Side-chain swaps in a minibinder against Holliday junction resolvase

A methionine sits just past the end of a helix in the target, Holliday junction resolvase, offering a flexible, nonpolar side chain to a binding partner. A 64-residue minibinder was modelled with its two helices lying against this helix and the neighbouring loops.

Target sequence: MKLVLNIEPKPQSRPRFARRGNFTTTYEDKDMKAWRNQCRLLIATKYMSQPILVGALRAKVRFYIKPPQYISKPKKNQQALLDEVIPVGKKPDVDNYEKALYDSMSGIVFKDDGQIALHDVGKFYSLKPRIEVEVEVME

Starting binder sequence: DQEELRVNEGFLPHFQESLAEFERRLADEGIGKELRRRLQSWKDLAEGEIAYLKRRIAELRAAQ

This is the structural model for those sequences.
Amino acid sequence: MKLVLNIEPKPQSRPRFARRGNFTTTYEDKDMKAWRNQCRLLIATKYMSQPILVGALRAKVRFYIKPPQYISKPKKNQQALLDEVIPVGKKPDVDNYEKALYDSMSGIVFKDDGQIALHDVGKFYSLKPRIEVEVEVME
Amino acid sequence: DQEELRVNEGFLPHFQESLAEFERRLADEGIGKELRRRLQSWKDLAEGEIAYLKRRIAELRAAQ
């Protein structure tokens, strides 16, 4: 199955640490929590009638990221931007984007990302920021 | 911040439509117990996110 999620891709943030008396606690950034809730709701809306996937999975993921001006301004880049073929060759790392996506899919499409045995993932600049994800049960 | 306002204003009606669809599906007495539990969970998520978006939109508008 294929999902197109019309949300700006967001990389998983690192947990933060705070002291409370003699204990160290961890907490999540509020922007990360809000993004995850929005992403989960987009997924649930599109997947609502389908069963949770069981077993080993293959995932194909494309993150389409809003280009900075040094990418979007030059005329030489305009067709490549429309074709969505300009890779994002800098941080944040693609695995941080994957983690945020898979956490959002967990409990809706599959139980957890430990089920993903194969993945094909990329990040590209696009004038239409979004996430495209295909997940299939492996035979 | 003005981009955040526009993004949130776009999500709000979309998530309100999602909530309405979850409610329509929950009104169908023929759905199975597991699907009903999942739909109820997503309805609760949508209600919480709609409330968050309304509050955040109001905050961003007040800061303009």

In the starting design, that methionine, target Met48, met binder Glu21, Phe22 and Arg25 from the first helix and Trp42 from the second. Nearby, target Leu41 lay among binder Phe15, Phe22, Leu45, Ala46 and Glu49. Every structure and outcome here reflects a computed picture of the interface, with nothing measured at the bench. Each variant made one swap in the parent, meaning the best design up to that point, and was compared with it.

Variant 1. Ala46 to Leu, in the binder's second helix, was predicted to impair binding severely. Alanine had rested against target Leu41, and with leucine the binder could not be placed reliably. The larger side chain probably lacked room.

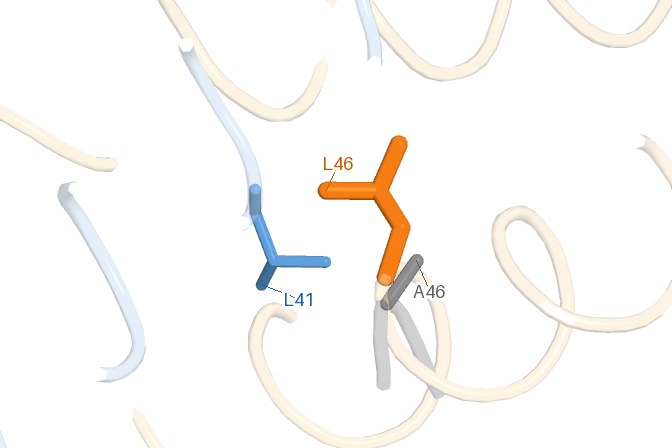
Binder Ala46 to Leu, with the old side chain in gray, the new one in orange and target Leu41 in blue. In every panel, a dashed line is a polar contact in that particular model; the description keeps to bonds found in a majority of the models.

Variant 2. Leu45 to Gly scored far below the parent. The leucine had lain across target Asn37, Arg40 and Leu41, whereas glycine gave no dependable model of the complex. Lost packing and glycine's tendency to loosen helices may both have contributed.

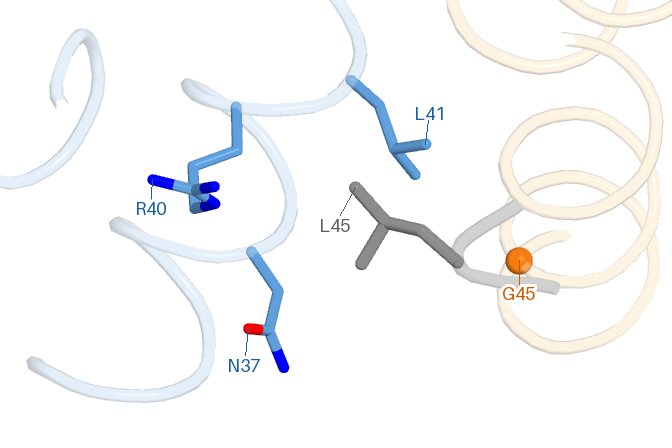
Binder Leu45 to Gly beside target Asn37, Arg40 and Leu41.

Variant 3. Ala46 to Tyr was expected to give a much weaker binder. With an aromatic ring replacing the methyl group that touched target Leu41, the binder's position became uncertain. As with leucine, crowding seemed the likely cause.

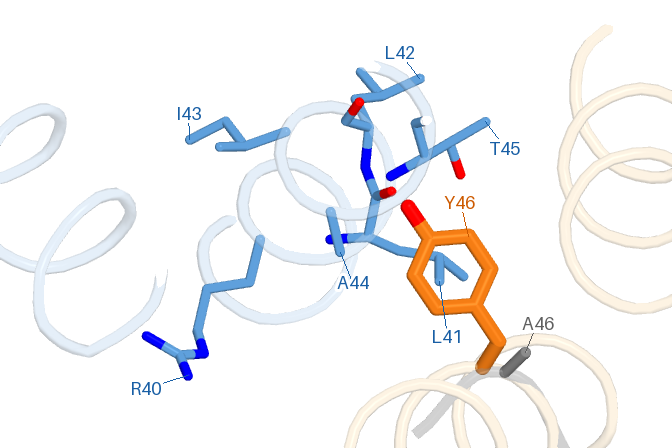
Binder Ala46 to Tyr, overlaid on the parent's pose, with target residues Arg40 through Thr45.

Variant 4. Trp42 to Lys was predicted to be very harmful. Tryptophan had covered a nonpolar patch formed by target Ala44, Met48 and Ile108, and no convincing arrangement emerged with lysine. A slender, charged chain was presumably a poor substitute for a broad ring.

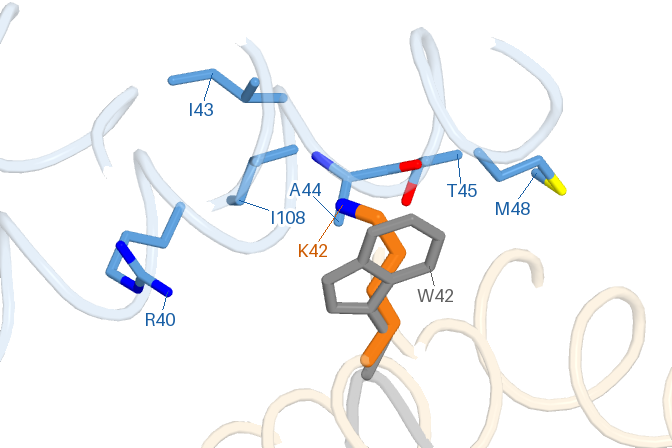
Binder Trp42 to Lys, overlaid on the parent's pose, near target Ala44, Met48 and Ile108.

Variant 5. Phe22 to Arg, in the first helix, was predicted to weaken binding greatly. The ring had nestled against target Leu41, Ala44, Thr45 and Met48, while arginine left the docking unresolved. Burying a charge on this largely nonpolar surface was probably costly.

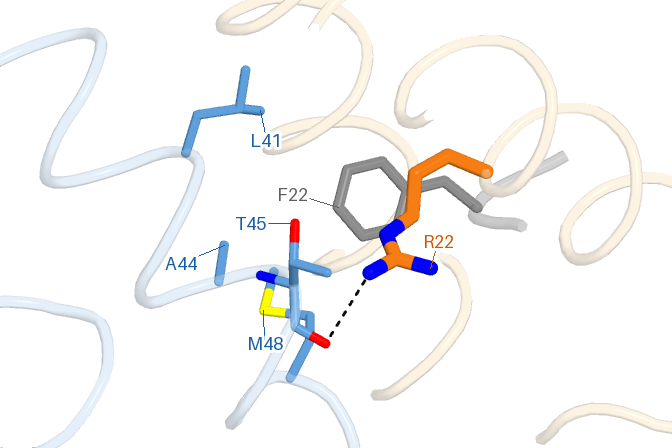
Binder Phe22 to Arg among target Leu41, Ala44, Thr45 and Met48.

Variant 6. Swapping Arg38 to Ile, in the second helix, scored far below the parent. Arginine had hydrogen-bonded to the backbone of target Gln50 and Ile108, both in loops. Isoleucine's short hydrocarbon side chain cannot make such bonds, which may explain why no trustworthy complex was found.

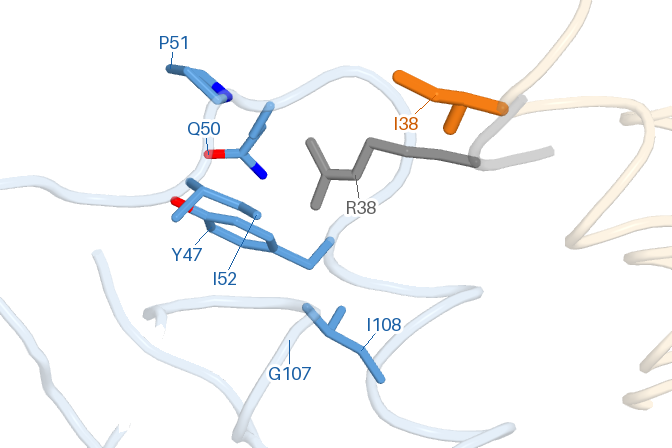
Binder Arg38 to Ile near target Gln50, Ile52 and Ile108.

Variant 7. Glu21 to Arg was predicted to improve binding greatly, and this variant became the parent. Both side chains leaned on target Met48, and binder Phe22 lost its contact with target Leu41, so the contacts did not explain the gain. Removing a negative charge or adding a positive one may have suited the surroundings.

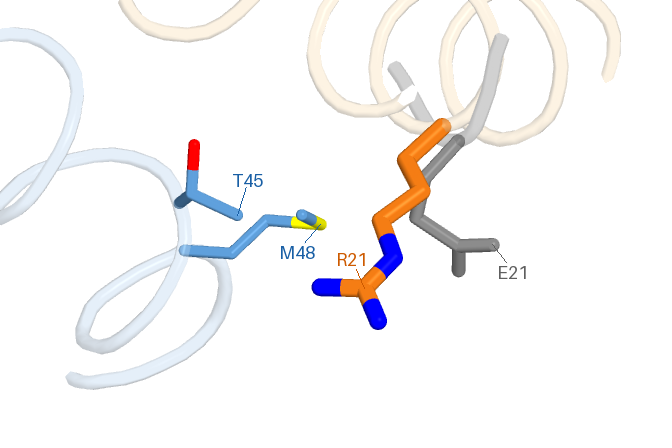
Binder Glu21 to Arg beside target Thr45 and Met48.

Variant 8. Phe15 to Met was expected to make a weaker binder. Methionine touched the same target residues, Gln38, Leu41 and Leu42, while binder Phe22 and Arg25 picked up contacts with target Leu41 and Met48, respectively. A rigid ring perhaps filled this space better than a flexible chain.

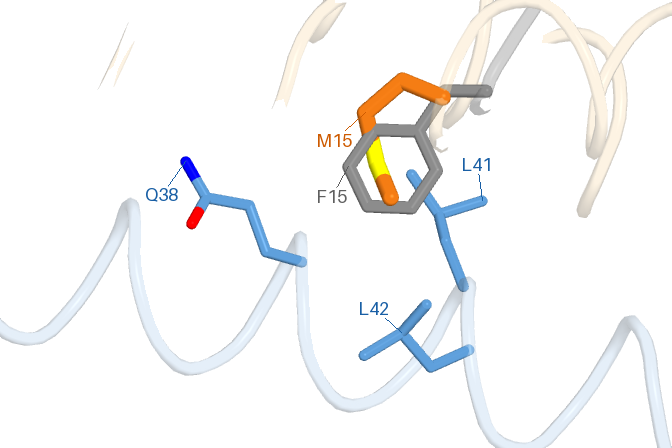
Binder Phe15 to Met with target Gln38, Leu41 and Leu42.

Variant 9. Arg21 to Lys scored about level with the parent, so arginine stayed. Lysine kept the contact with target Met48, suggesting that either long, positively charged side chain could serve here.

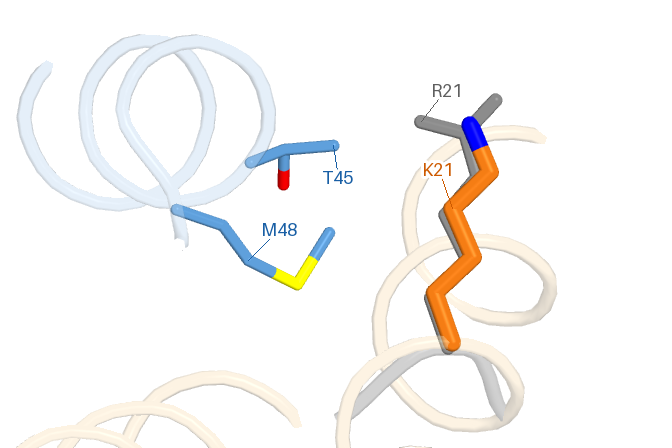
Binder Arg21 to Lys next to target Thr45 and Met48.

Variant 10. Phe15 to Glu was predicted to impair binding sharply. Phenylalanine had fitted against target Gln38, Leu41 and Leu42, but glutamate yielded no reliable placement. A carboxylate beside these leucines was apparently much less tolerable than nonpolar methionine.

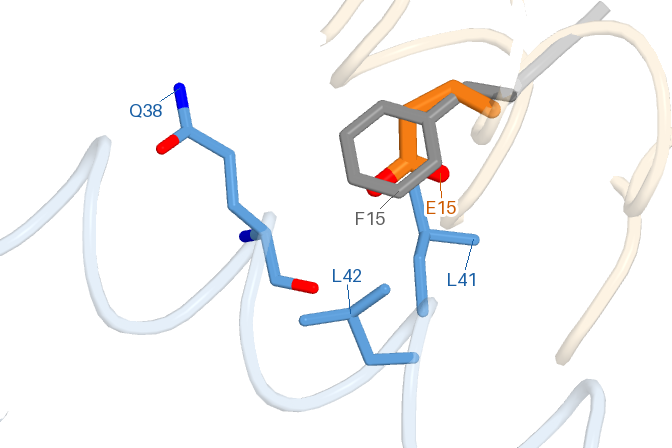
Binder Phe15 to Glu, overlaid on the parent's pose, with target Gln38, Leu41 and Leu42.

Variant 11. Leu35 to Arg, in the second helix, was predicted to be harmless but no help, and was not kept. Leucine had only grazed target Met48, whereas arginine hydrogen-bonded to its backbone. At the interface's edge, competition from water may have left that bond worth little.

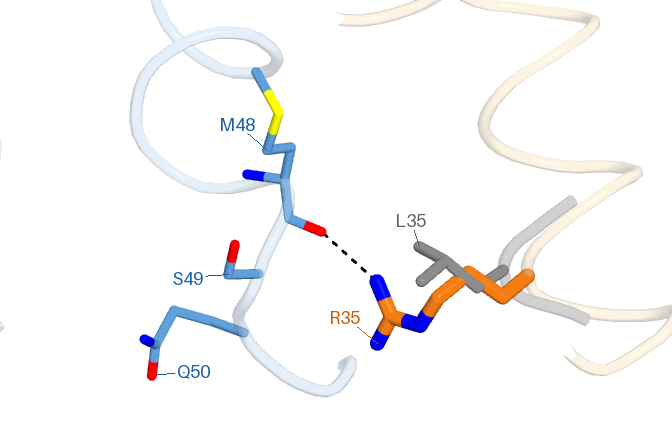
Binder Leu35 to Arg near target Met48, Ser49 and Gln50.

Variant 12. Trp42 to Tyr was predicted to strengthen binding and was carried forward alongside Arg21. Tyrosine retained the packing against target Ala44, Met48 and Ile108. Binder Leu35 now reached target Ser49, and binder Arg38 moved a hydrogen bond from the backbone of target Ile108 to that of Met48. The smaller ring may have let the second helix settle more snugly.

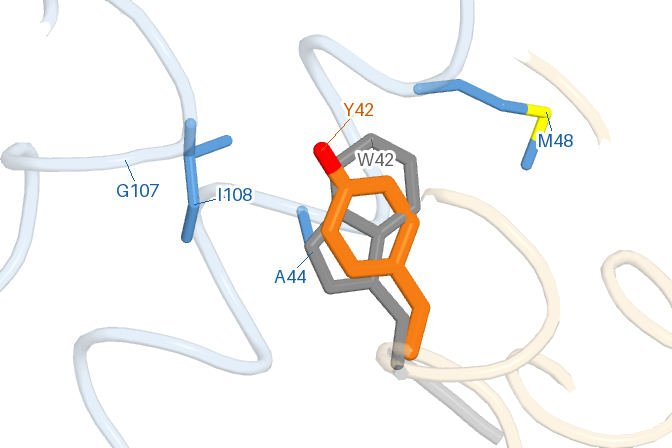
Binder Trp42 to Tyr among target Ala44, Met48, Gly107 and Ile108.

Variant 13. Leu35 to Phe left predicted binding essentially unchanged, and the parent stood. The ring touched target Met48 as well as leucine's partner Ser49, and binder Leu39 also reached Met48. However, binder Arg38 lost its bond to the Met48 backbone, and binder Glu3 approached the like-charged target Glu8. These changes may have cancelled out.

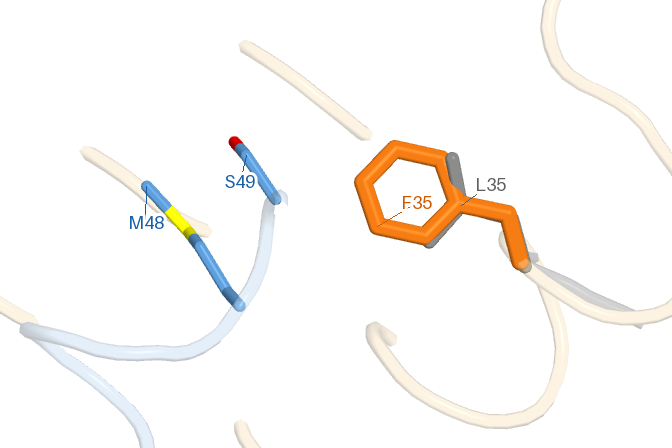
Binder Leu35 to Phe beside target Met48 and Ser49.

Variant 14. Ser18 to Asn, in the first helix, was expected to produce a far weaker binder. Serine had sat close against target Thr45 and hydrogen-bonded to it. Asparagine can also form hydrogen bonds, yet the modelled complex became unreliable, pointing to a problem of size or geometry.

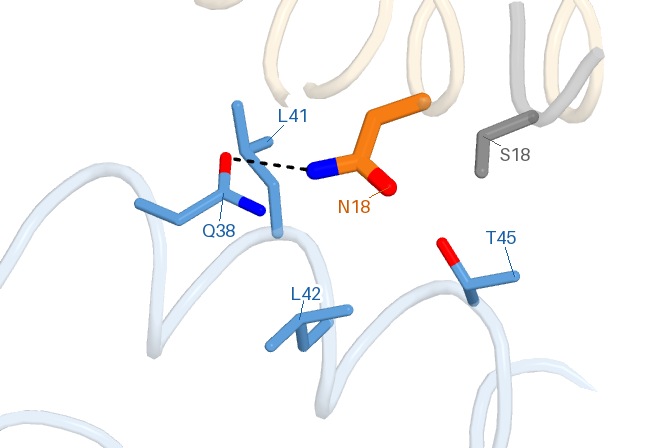
Binder Ser18 to Asn with target Gln38, Leu41, Leu42 and Thr45.

Variant 15. Arg25 to Ala scored much like the parent and was not adopted. The hydrogen bond to target Ser49 disappeared, and alanine merely brushed target Met48. That bond was perhaps dispensable, or offset by a new one from binder Arg21 to the backbone of target Thr45.

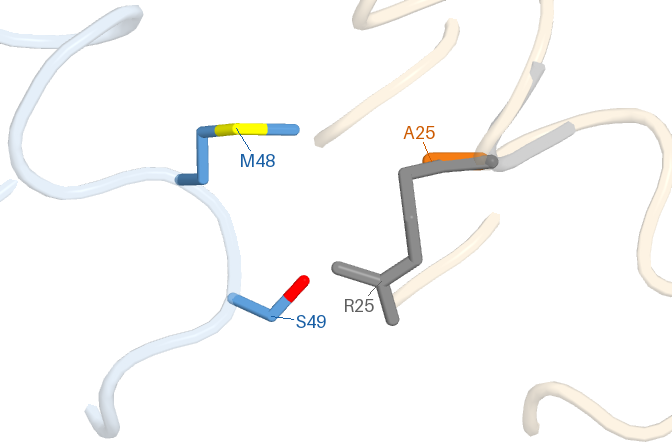
Binder Arg25 to Ala near target Met48 and Ser49.

Variant 16. Ala46 to Phe was predicted to be highly harmful. Alanine's close fit against target Leu41 gave way to an uncertain docking. Leucine, tyrosine and phenylalanine had all fared alike, suggesting that the space was too tight for bulk.

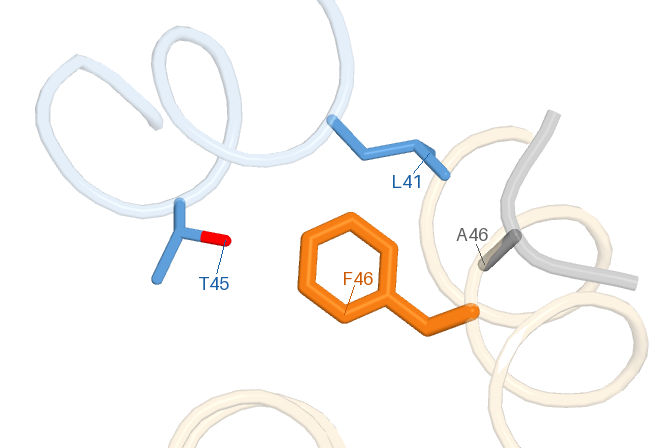
Binder Ala46 to Phe beside target Leu41 and Thr45.

Variant 17. Leu45 to Glu was predicted to weaken binding. Glutamate traded packing against target Asn37, Arg40 and Leu41 for a salt bridge with Arg40. Meanwhile, binder Arg38 shifted its backbone bond from target Met48 back to Ile108, and binder Leu39 met target Met48. The salt bridge apparently could not repay the lost packing, which glycine had also removed.

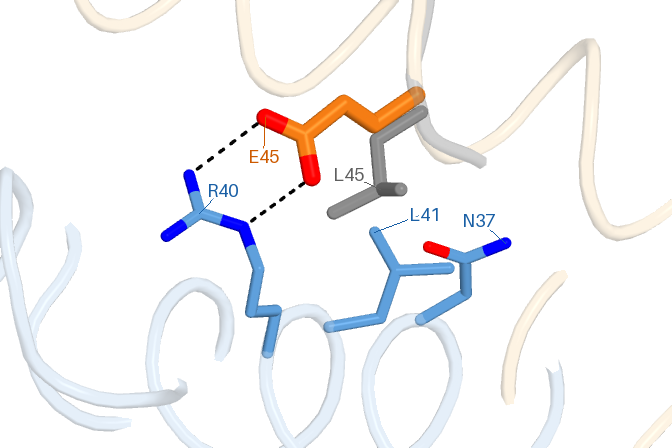
Binder Leu45 to Glu with target Asn37, Arg40 and Leu41.

Variant 18. Ser18 to His scored far below the parent. Serine had hydrogen-bonded to target Thr45, but histidine left the binder without a credible position. Like asparagine, it was probably too large for the gap.

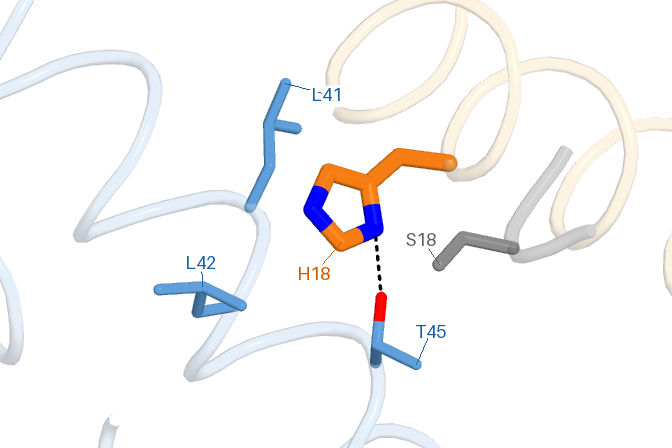
Binder Ser18 to His near target Leu41, Leu42 and Thr45.

The best design overall was variant 12, carrying Glu21 to Arg and Trp42 to Tyr. Its interface was modelled with confidence, and it was expected to be a much stronger binder than the starting design.

Final binder sequence: DQEELRVNEGFLPHFQESLARFERRLADEGIGKELRRRLQSYKDLAEGEIAYLKRRIAELRAAQ

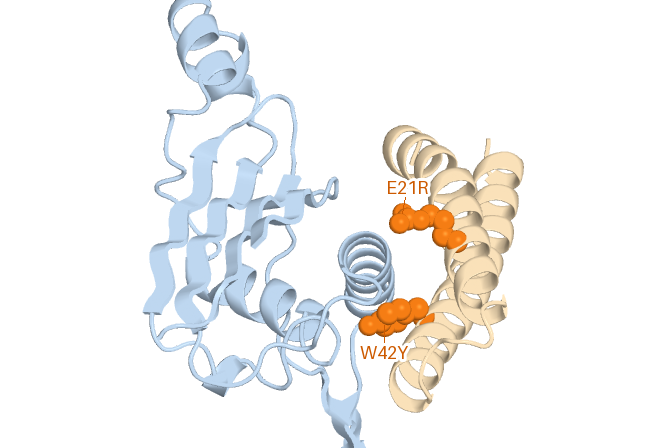
The final complex, with the target in pale blue, the binder in pale orange and the swapped side chains, Arg21 and Tyr42, as orange spheres.

For this target, the predictions favored a largely nonpolar core on the binder: aromatic Phe15 and Phe22, together with Leu45, around target Leu41, and a ring at position 42, preferably tyrosine, against target Ala44, Met48 and Ile108. They favored small side chains where the helices came close, with binder Ser18 facing target Thr45 and binder Ala46 facing target Leu41. Near the target's loops, they preferred binder Arg38 for backbone hydrogen bonds, and arginine or lysine over glutamate at position 21. Binder positions 25 and 35 tolerated the swaps tried, without gain. The changes to avoid were added bulk at binder positions 18 and 46, charge at 15, 22, 42 and 45, and loss of the Arg38 or Leu45 side chain.